Client: The target is the putative GATA zinc finger domain-containing protein 25 from Aedes albopictus.

Target sequence: MEEDNVNININDESVENPFARSGLARSPTEQNQQKQQQQREQQDREKELHEQQKREQEQCEQQQRGQSKVEAAKTVADELREFVDKRHNVHKDIKDLVTRIQGSLGSAIKDWRRLMQRAEAAESELAVTKNALAAAVLQQAKTGTAPGRGTNTDEPT

Starting minibinder: SKSDKDEIAKELEIMAKVVEKIAKLVLKQGKKFLKSGTKDDKKAFIFLKKIMLYAIEIAMDTNPKETKELKKLMKKLKKKV

Co-folded model of the target and the binder:
């Protein structure tokens, strides 16, 4: 009727019911210590995740500030070009610098936005892969620990 | 992904060197125009100074391990130009 792999908590009276030997083999004090230890481990994992999220958030904010500087630099470069184009009495050395900025620095300013976006995408892809690997490791640990011993789960009825 | 990191780092380094080169040119020409430039020359140079300060800050943010020359150029731009 019911499929396997559904619940890990099935037991019997001869070997162990799902709660009998685990719960009965351990005193109430030992169960409380195990709960406290599990809570500490959960708190440690939450703290580690929170710290990781904090680092990612700080990195995102730093990239946003850098992108704002790129946009501001581009705006000023555009204003300079318009100013120089509308004026007759701008020295040729300044016009040469404007031309050089348009060729080399203007290109570099634009490309910084693309490079920062590529770096952000690579970091995001790495984070997704690390989370998937961590989840797979946790799932493997659960499967190896519980289901490997979980042939007992099929006994109980 | 290691190859992508190295490529991005190389491109950022090249861009920082371009910024460094142009900042030196702006400093050289800035002394000339602050002394003997027209009103329009001085105004255009204020735009150039702003662009260079932004570009230097971006270059330092993206290449934190080699910022000594960029910091020096930024200080010169703020004081002399």
């Amino acid at each position: 009727m019911e499929e396997d792999n559904v619940n890990i908590n099935i037991n019997d009276e001869s070997v162990e019911n799902p709660f009998a030997r685990s719960g009965l083999a351990r005193s109430p004090t030992e169960q409380n210590q195990q709960k406290q230890q599990q809570q500490r481990e959960q708190q440690d994992r939450e703290k580690e995740l929170h710290e990781q999220q904090k680092r990612e958030q700080e990195q995102c904010e730093q990239q946003q500030r850098g992108q704002s500087k790129v946009e501001a630099a581009k705006t000023v470069a555009d204003e300079l070009r318009e100013f120089v184009d509308k004026r007759h009495n701008v020295h040729k050395d300044i016009k040469d610098l404007v031309t050089r900025i348009q060729g080399s620095l203007g290109s570099a300013i634009k490309d910084w936005r693309r490079l920062m976006q590529r770096a952000e995408a690579a970091e995001s892809e790495l984070a997704v892969t690390k989370n998937a690997l961590a989840a797979a490791v946790l799932q493997q640990a659960k499967t190896g620990t519980a289901p490997g011993r979980g042939t007992n789960t099929d006994e109980p009825t | 992904s290691k190859s992508d990191k190295d490529e991005i780092a190389k491109e950022l380094e090249i861009m920082a060197k371009v910024v460094e080169k142009i900042a030196k040119l702006v400093l050289k020409q800035g002394k000339k125009f602050l002394k003997s430039g027209t009103k329009d020359d001085k105004k255009a140079f204020i735009f150039l100074k702003k662009i260079m300060l932004y570009a230097i800050e971006i270059a330092m943010d993206t290449n934190p391990k080699e910022t000594k020359e960029l910091k020096k150029l930024m200080k010169k731009l703020k004081k002399k130009v």

Consultant: Every structure and effect discussed here is a computed prediction, untested by experiment.

Client: What does L12K do in the binder's first helix?

Consultant: It is expected to give a weaker binder, so we keep the starting design. Leu12 rests against the target's Leu115, whereas the lysine variant has no reliable placement. A charge probably suits this nonpolar spot poorly.

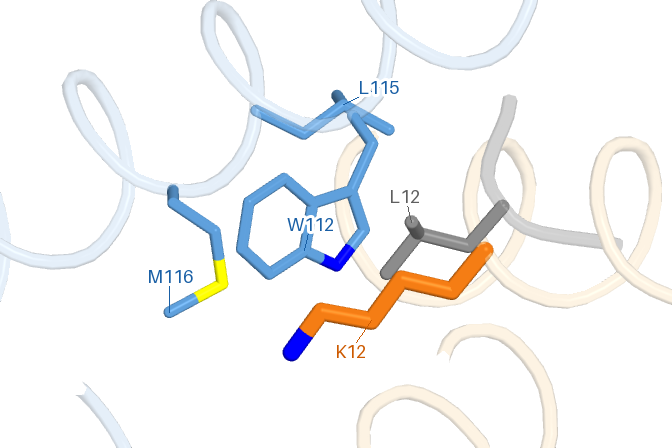
L12K near the target's Trp112, Leu115 and Met116, with the old side chain gray, the new one orange and target residues blue. Dashes in these pictures mark polar contacts in a single prediction; some don't hold up in repeat predictions, and the text doesn't count them.

Client: And A55G, in the second helix?

Consultant: Predicted binding is about the same, and Ala55 stays. Its methyl group meets the target's Leu105, while glycine only grazes Trp112. That small contact seems to count for little.

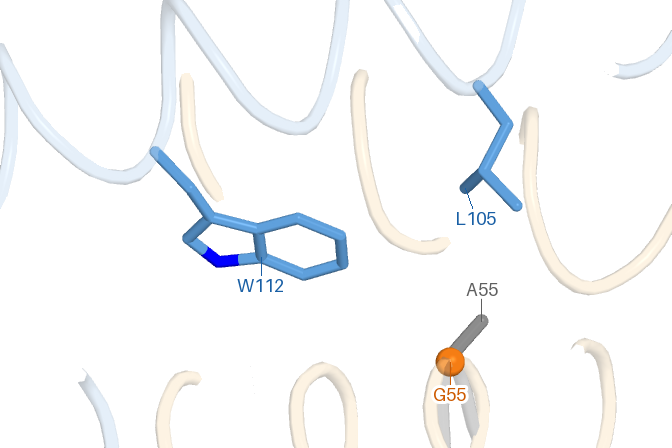
A55G with the target's Leu105 and Trp112.

Client: What about L12F?

Consultant: This is expected to be a stronger binder and becomes the working design. Phe12 keeps the contact with the target's Leu115 and also reaches Trp112. The broader ring plausibly covers more of this hydrophobic patch.

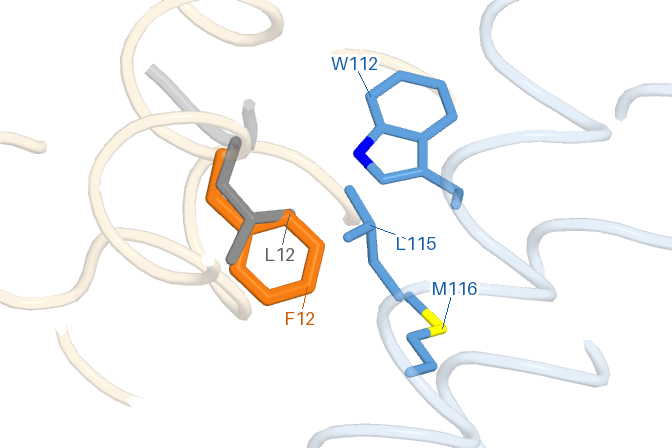
L12F beside the target's Trp112, Leu115 and Met116.

Client: How does K5E fare?

Consultant: A weaker binder is expected, so Lys5 remains. The lysine has no lasting contact with the target, while glutamate forms a salt bridge with its Arg118. That looks favorable, so the contacts do not explain the result.

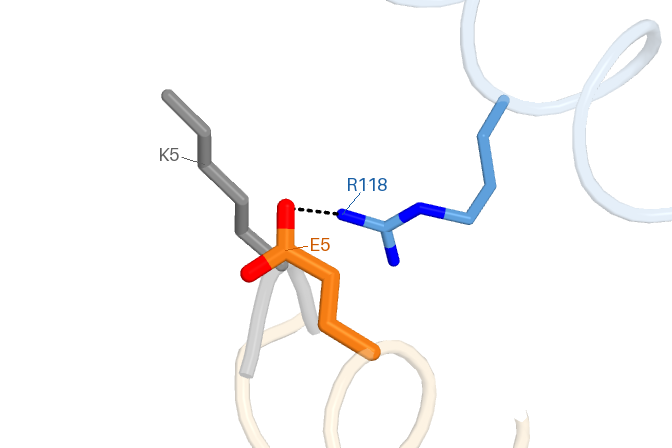
K5E and the target's Arg118.

Client: What happens with M15I?

Consultant: The prediction is a stronger binder, and Ile15 joins the working design. Both side chains touch the target's Ala108, Asp111 and Trp112, while Arg118 trades a salt bridge with the binder's Asp4 for one with Glu11. The stiffer, branched isoleucine may fit more snugly, though the contacts do not settle that.

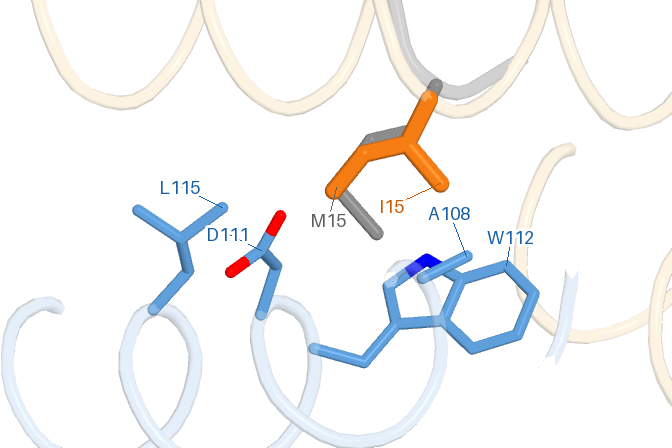
M15I among the target's Ala108, Asp111, Trp112 and Leu115.

Client: Suppose one step combines E11M+K32R+F33I+T62I?

Consultant: We expect a much weaker binder and keep none of them. In the working design, Glu11 pairs with the target's Arg114 and Arg118, Lys32 pairs with Asp93, Phe33 lies against His91, Asp93 and Ile94, and Thr62 skims Trp112 and Met116. The variant cannot be placed with confidence. Methionine cannot form Glu11's salt bridges, which may matter, but no single substitution can be blamed.

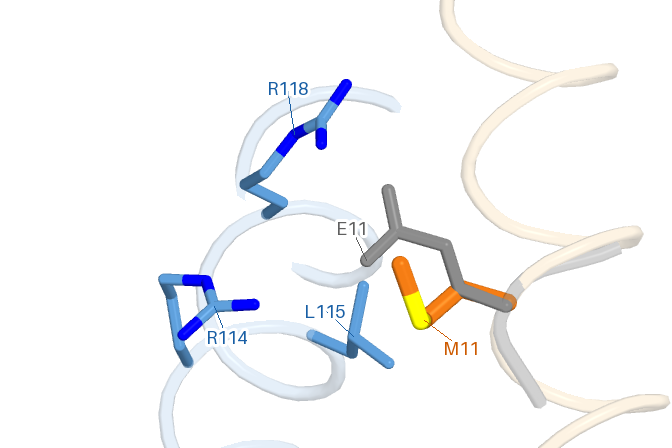
E11M, with the variant overlaid on the earlier pose, near the target's Arg114, Leu115 and Arg118.

Client: What comes of Y54F?

Consultant: It is expected to bind more weakly, so Tyr54 stays. Either ring lies against the target's Ala72, Ala73 and Val76. The losses are distant: the binder's Thr38 and Asp41 give up hydrogen bonds to Asn89 and His91, and Asp40 leaves Arg87. Why removing a hydroxyl would do that is unclear.

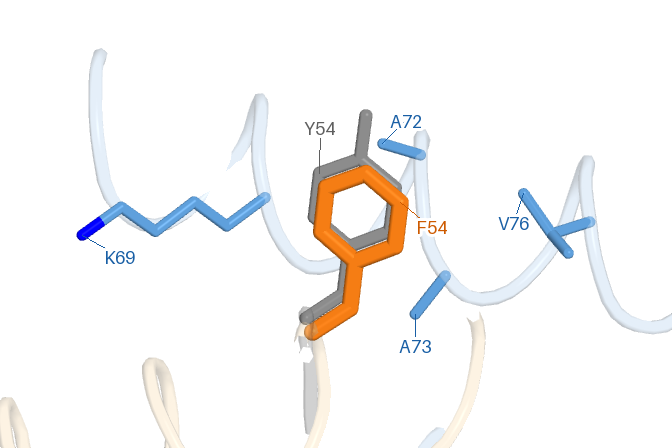
Y54F alongside the target's Lys69, Ala72, Ala73 and Val76.

Client: And V19L, back in the first helix?

Consultant: A far weaker binder is predicted, and we retain Val19. Valine sits against the target's Trp112, but leucine loses that contact and only brushes Leu105. The longer side chain probably fits this space badly, despite being hydrophobic too.

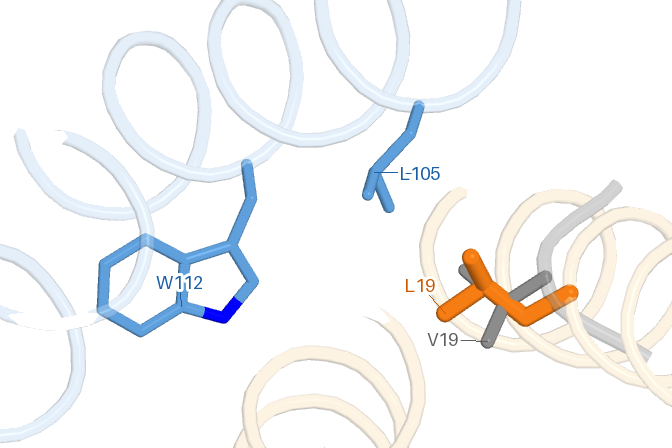
V19L with the target's Leu105 and Trp112.

Client: What does V26Y do?

Consultant: This is expected to be a much weaker binder, so it is dropped. Val26 just reaches the target's Ile101, and with tyrosine no dependable arrangement emerges. There may be too little room for a ring, even where the existing contact is light.

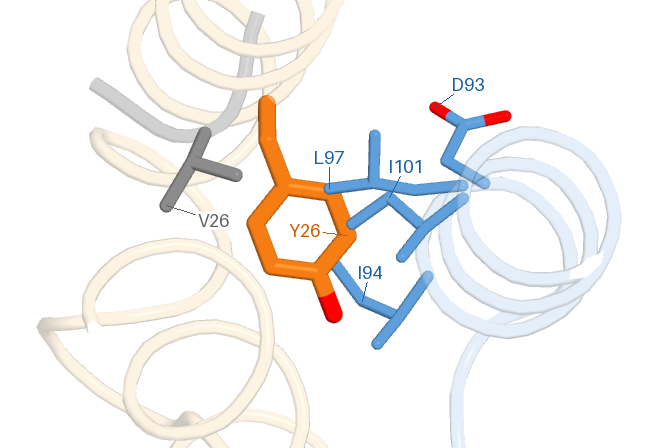
V26Y, with the variant overlaid on the earlier pose, near the target's Asp93, Ile94, Leu97 and Ile101.

Client: How about F47Q, in the second helix?

Consultant: Expected binding is far weaker, and Phe47 stays. Its ring spans the target's Glu79, Leu80 and Phe83. Glutamine retains only Phe83, and the binder adopts a different pose, suggesting that the ring helps anchor it.

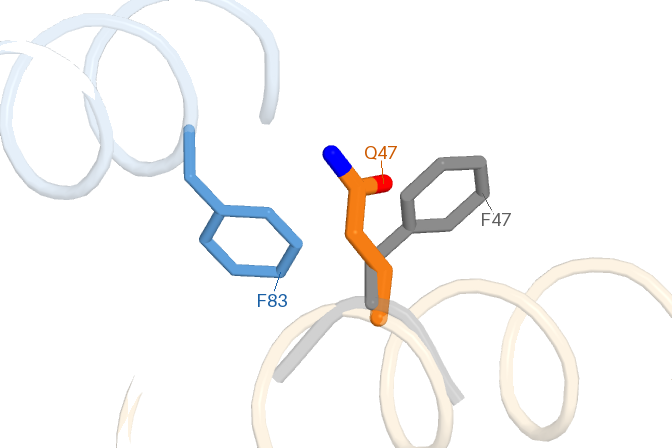
F47Q by the target's Phe83, with the old binder overlaid on the new pose.

Client: And F47K?

Consultant: It too is expected to be a much weaker binder and is set aside. Lysine could in principle pair with the target's Glu79, but no trustworthy pose results. Both replacements suggest that Leu80 and Phe83 need a broad nonpolar partner.

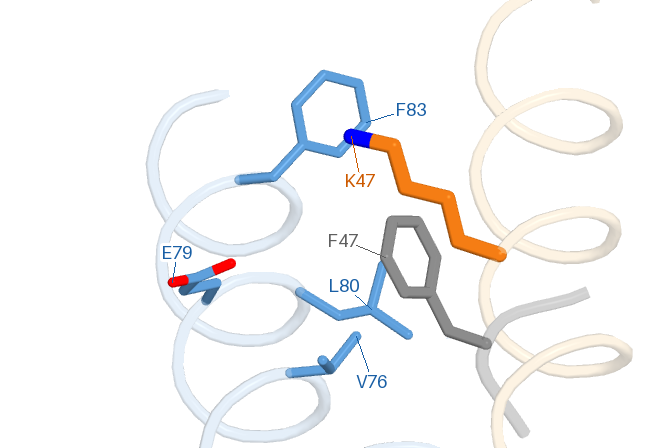
F47K near the target's Val76, Glu79, Leu80 and Phe83.

Client: What is the effect of T62S?

Consultant: The prediction is a far weaker binder, so we keep Thr62. Threonine lightly touches the target's Trp112 and Met116, serine only Trp112. Elsewhere, the binder's Met52 meets Leu105 and Asp41 loses a hydrogen bond to His91. These modest shifts hardly explain so large a drop.

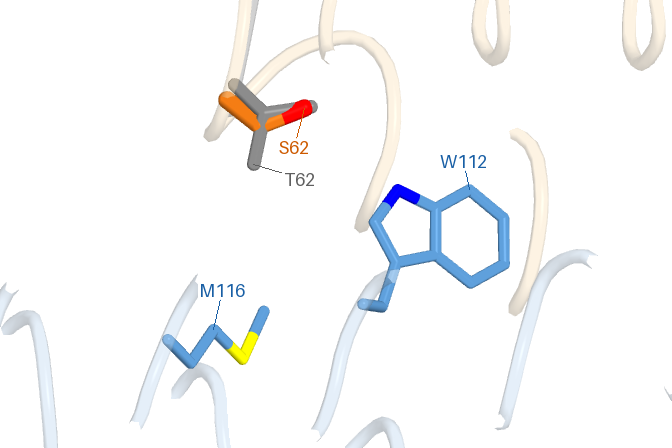
T62S beside the target's Trp112 and Met116.

Client: What about D40E+K43I+I58E+D61V?

Consultant: Together they are expected to make a much weaker binder, and none is kept. Glu40 gains a hydrogen bond to the target's Asn89 but leaves Arg87, while Ile43 touches Phe83 as lysine does. Glu58 loses Lys69 and puts a charge against Val70 and Trp112, and Val61 gives up the salt bridge to Lys69. The binder's Ile15 also loses Ala108, and Asp41 loosens from His91. The changes around Lys69 look costly, but they are not isolated.

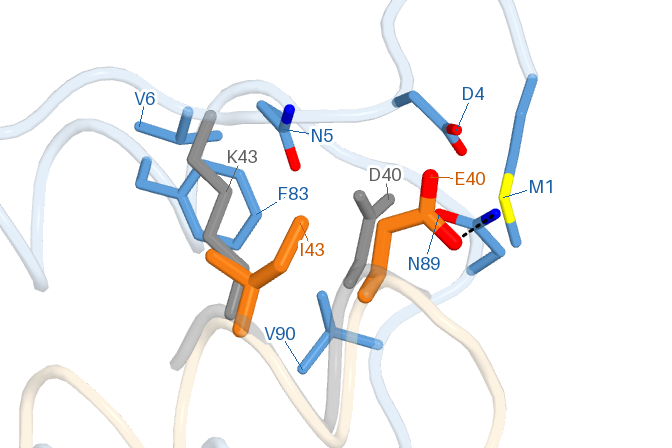
D40E+K43I with nearby target residues, including Phe83, Asn89 and Val90.

Client: And F12W+Q29R+D40N+A44V?

Consultant: A stronger binder is expected, and all four enter the working design. Ala44 scarcely reaches the target's Leu80, Phe83 and Ile94, whereas valine settles against them. Trp12 keeps Leu115 but loses Trp112, Arg29 touches Leu97 as glutamine does, and Asn40 keeps Phe83 and Arg87 but loses Asn89. Filling the hydrophobic hollow at position 44 is a plausible reason, though the credit belongs to the set.

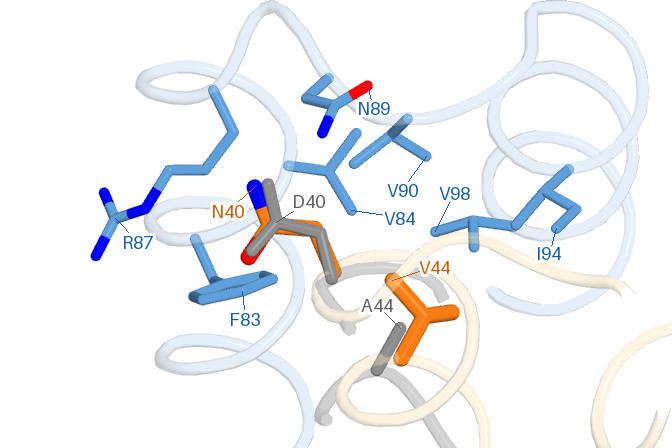
D40N+A44V near the target's Phe83, Arg87, Asn89 and Ile94.

Client: How does F33W+D41N+L48I+I58L turn out?

Consultant: It is expected to bind far more weakly, so the working design stands. Trp33 adds the target's Asp93 and Leu97 to its Ile94 contact, but Asn41 loses both hydrogen bonds to His91, Ile48 loses Leu80, and Leu58 swaps Lys69 for Gly66. In the binder's first helix, Ile8, Ile15 and Ile22 each shed a contact, and Arg29 nears the target's like-charged Arg100. These conservative changes may collectively disturb the fit.

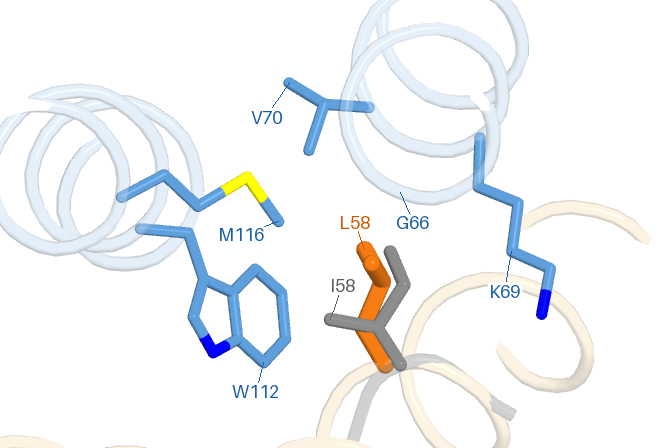
I58L among the target's Gly66, Lys69, Val70, Trp112 and Met116.

Client: What does I22N do?

Consultant: Little change in binding is expected, and Ile22 stays. Isoleucine touches the target's Ile101 and Ser104; asparagine keeps the first and hydrogen-bonds to the second. The binder's Val26 and Phe33 gain contacts, while Asp41 loses Ile94 and Arg29 leaves Leu97 and nears Arg100. Gains and losses apparently balance.

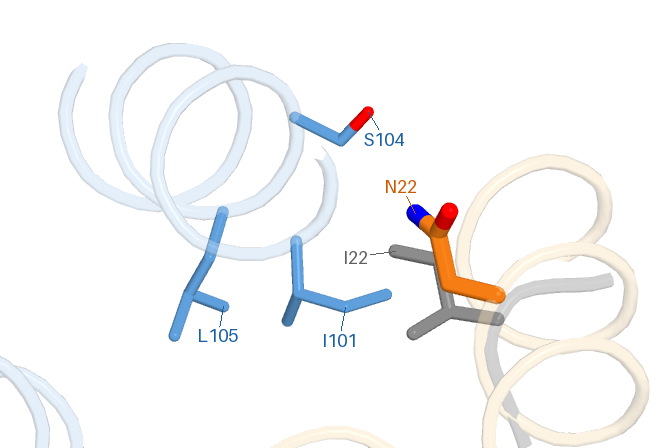
I22N beside the target's Ile101, Ser104 and Leu105.

Client: Which design is best overall?

Consultant: The working design, which differs from the start by L12W+M15I+Q29R+D40N+A44V. It is expected to be a much stronger binder than the start, and its interface is modelled with confidence.

Final sequence: SKSDKDEIAKEWEIIAKVVEKIAKLVLKRGKKFLKSGTKNDKKVFIFLKKIMLYAIEIAMDTNPKETKELKKLMKKLKKKV

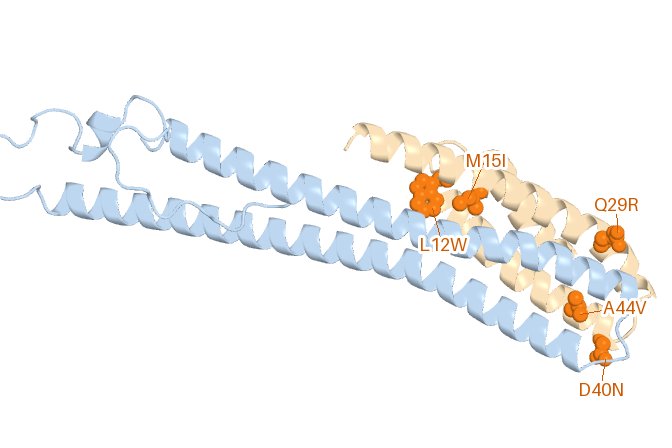
The final complex, with the target pale blue, the binder pale orange and side chains that differ from the start as orange spheres.

Client: So what does this target want from a binder?

Consultant: The predictions favor closely fitted hydrophobic side chains along both binder helices. Around the target's Trp112 and Leu115, that means an aromatic ring at binder position 12, isoleucine at 15 and valine at 19. Around the target's Leu80 and Phe83, they favor Phe47, accompanied in the best design by Val44 and Leu48. Tyr54 and Thr62 are preferred over their close relatives, for unclear reasons.

Polar contacts flank this core: the binder's Glu7 and Glu11 meet the target's Arg118, Glu57 and Asp61 meet Lys69, and Asp41 bonds to His91. They look worth preserving, although none is changed alone. Position 22 tolerates asparagine and position 55 glycine.

The predictions disfavor lysine at 12, glutamine or lysine at 47, and extra bulk at 19 or 26. As Glu5 shows, an added salt bridge need not improve predicted binding.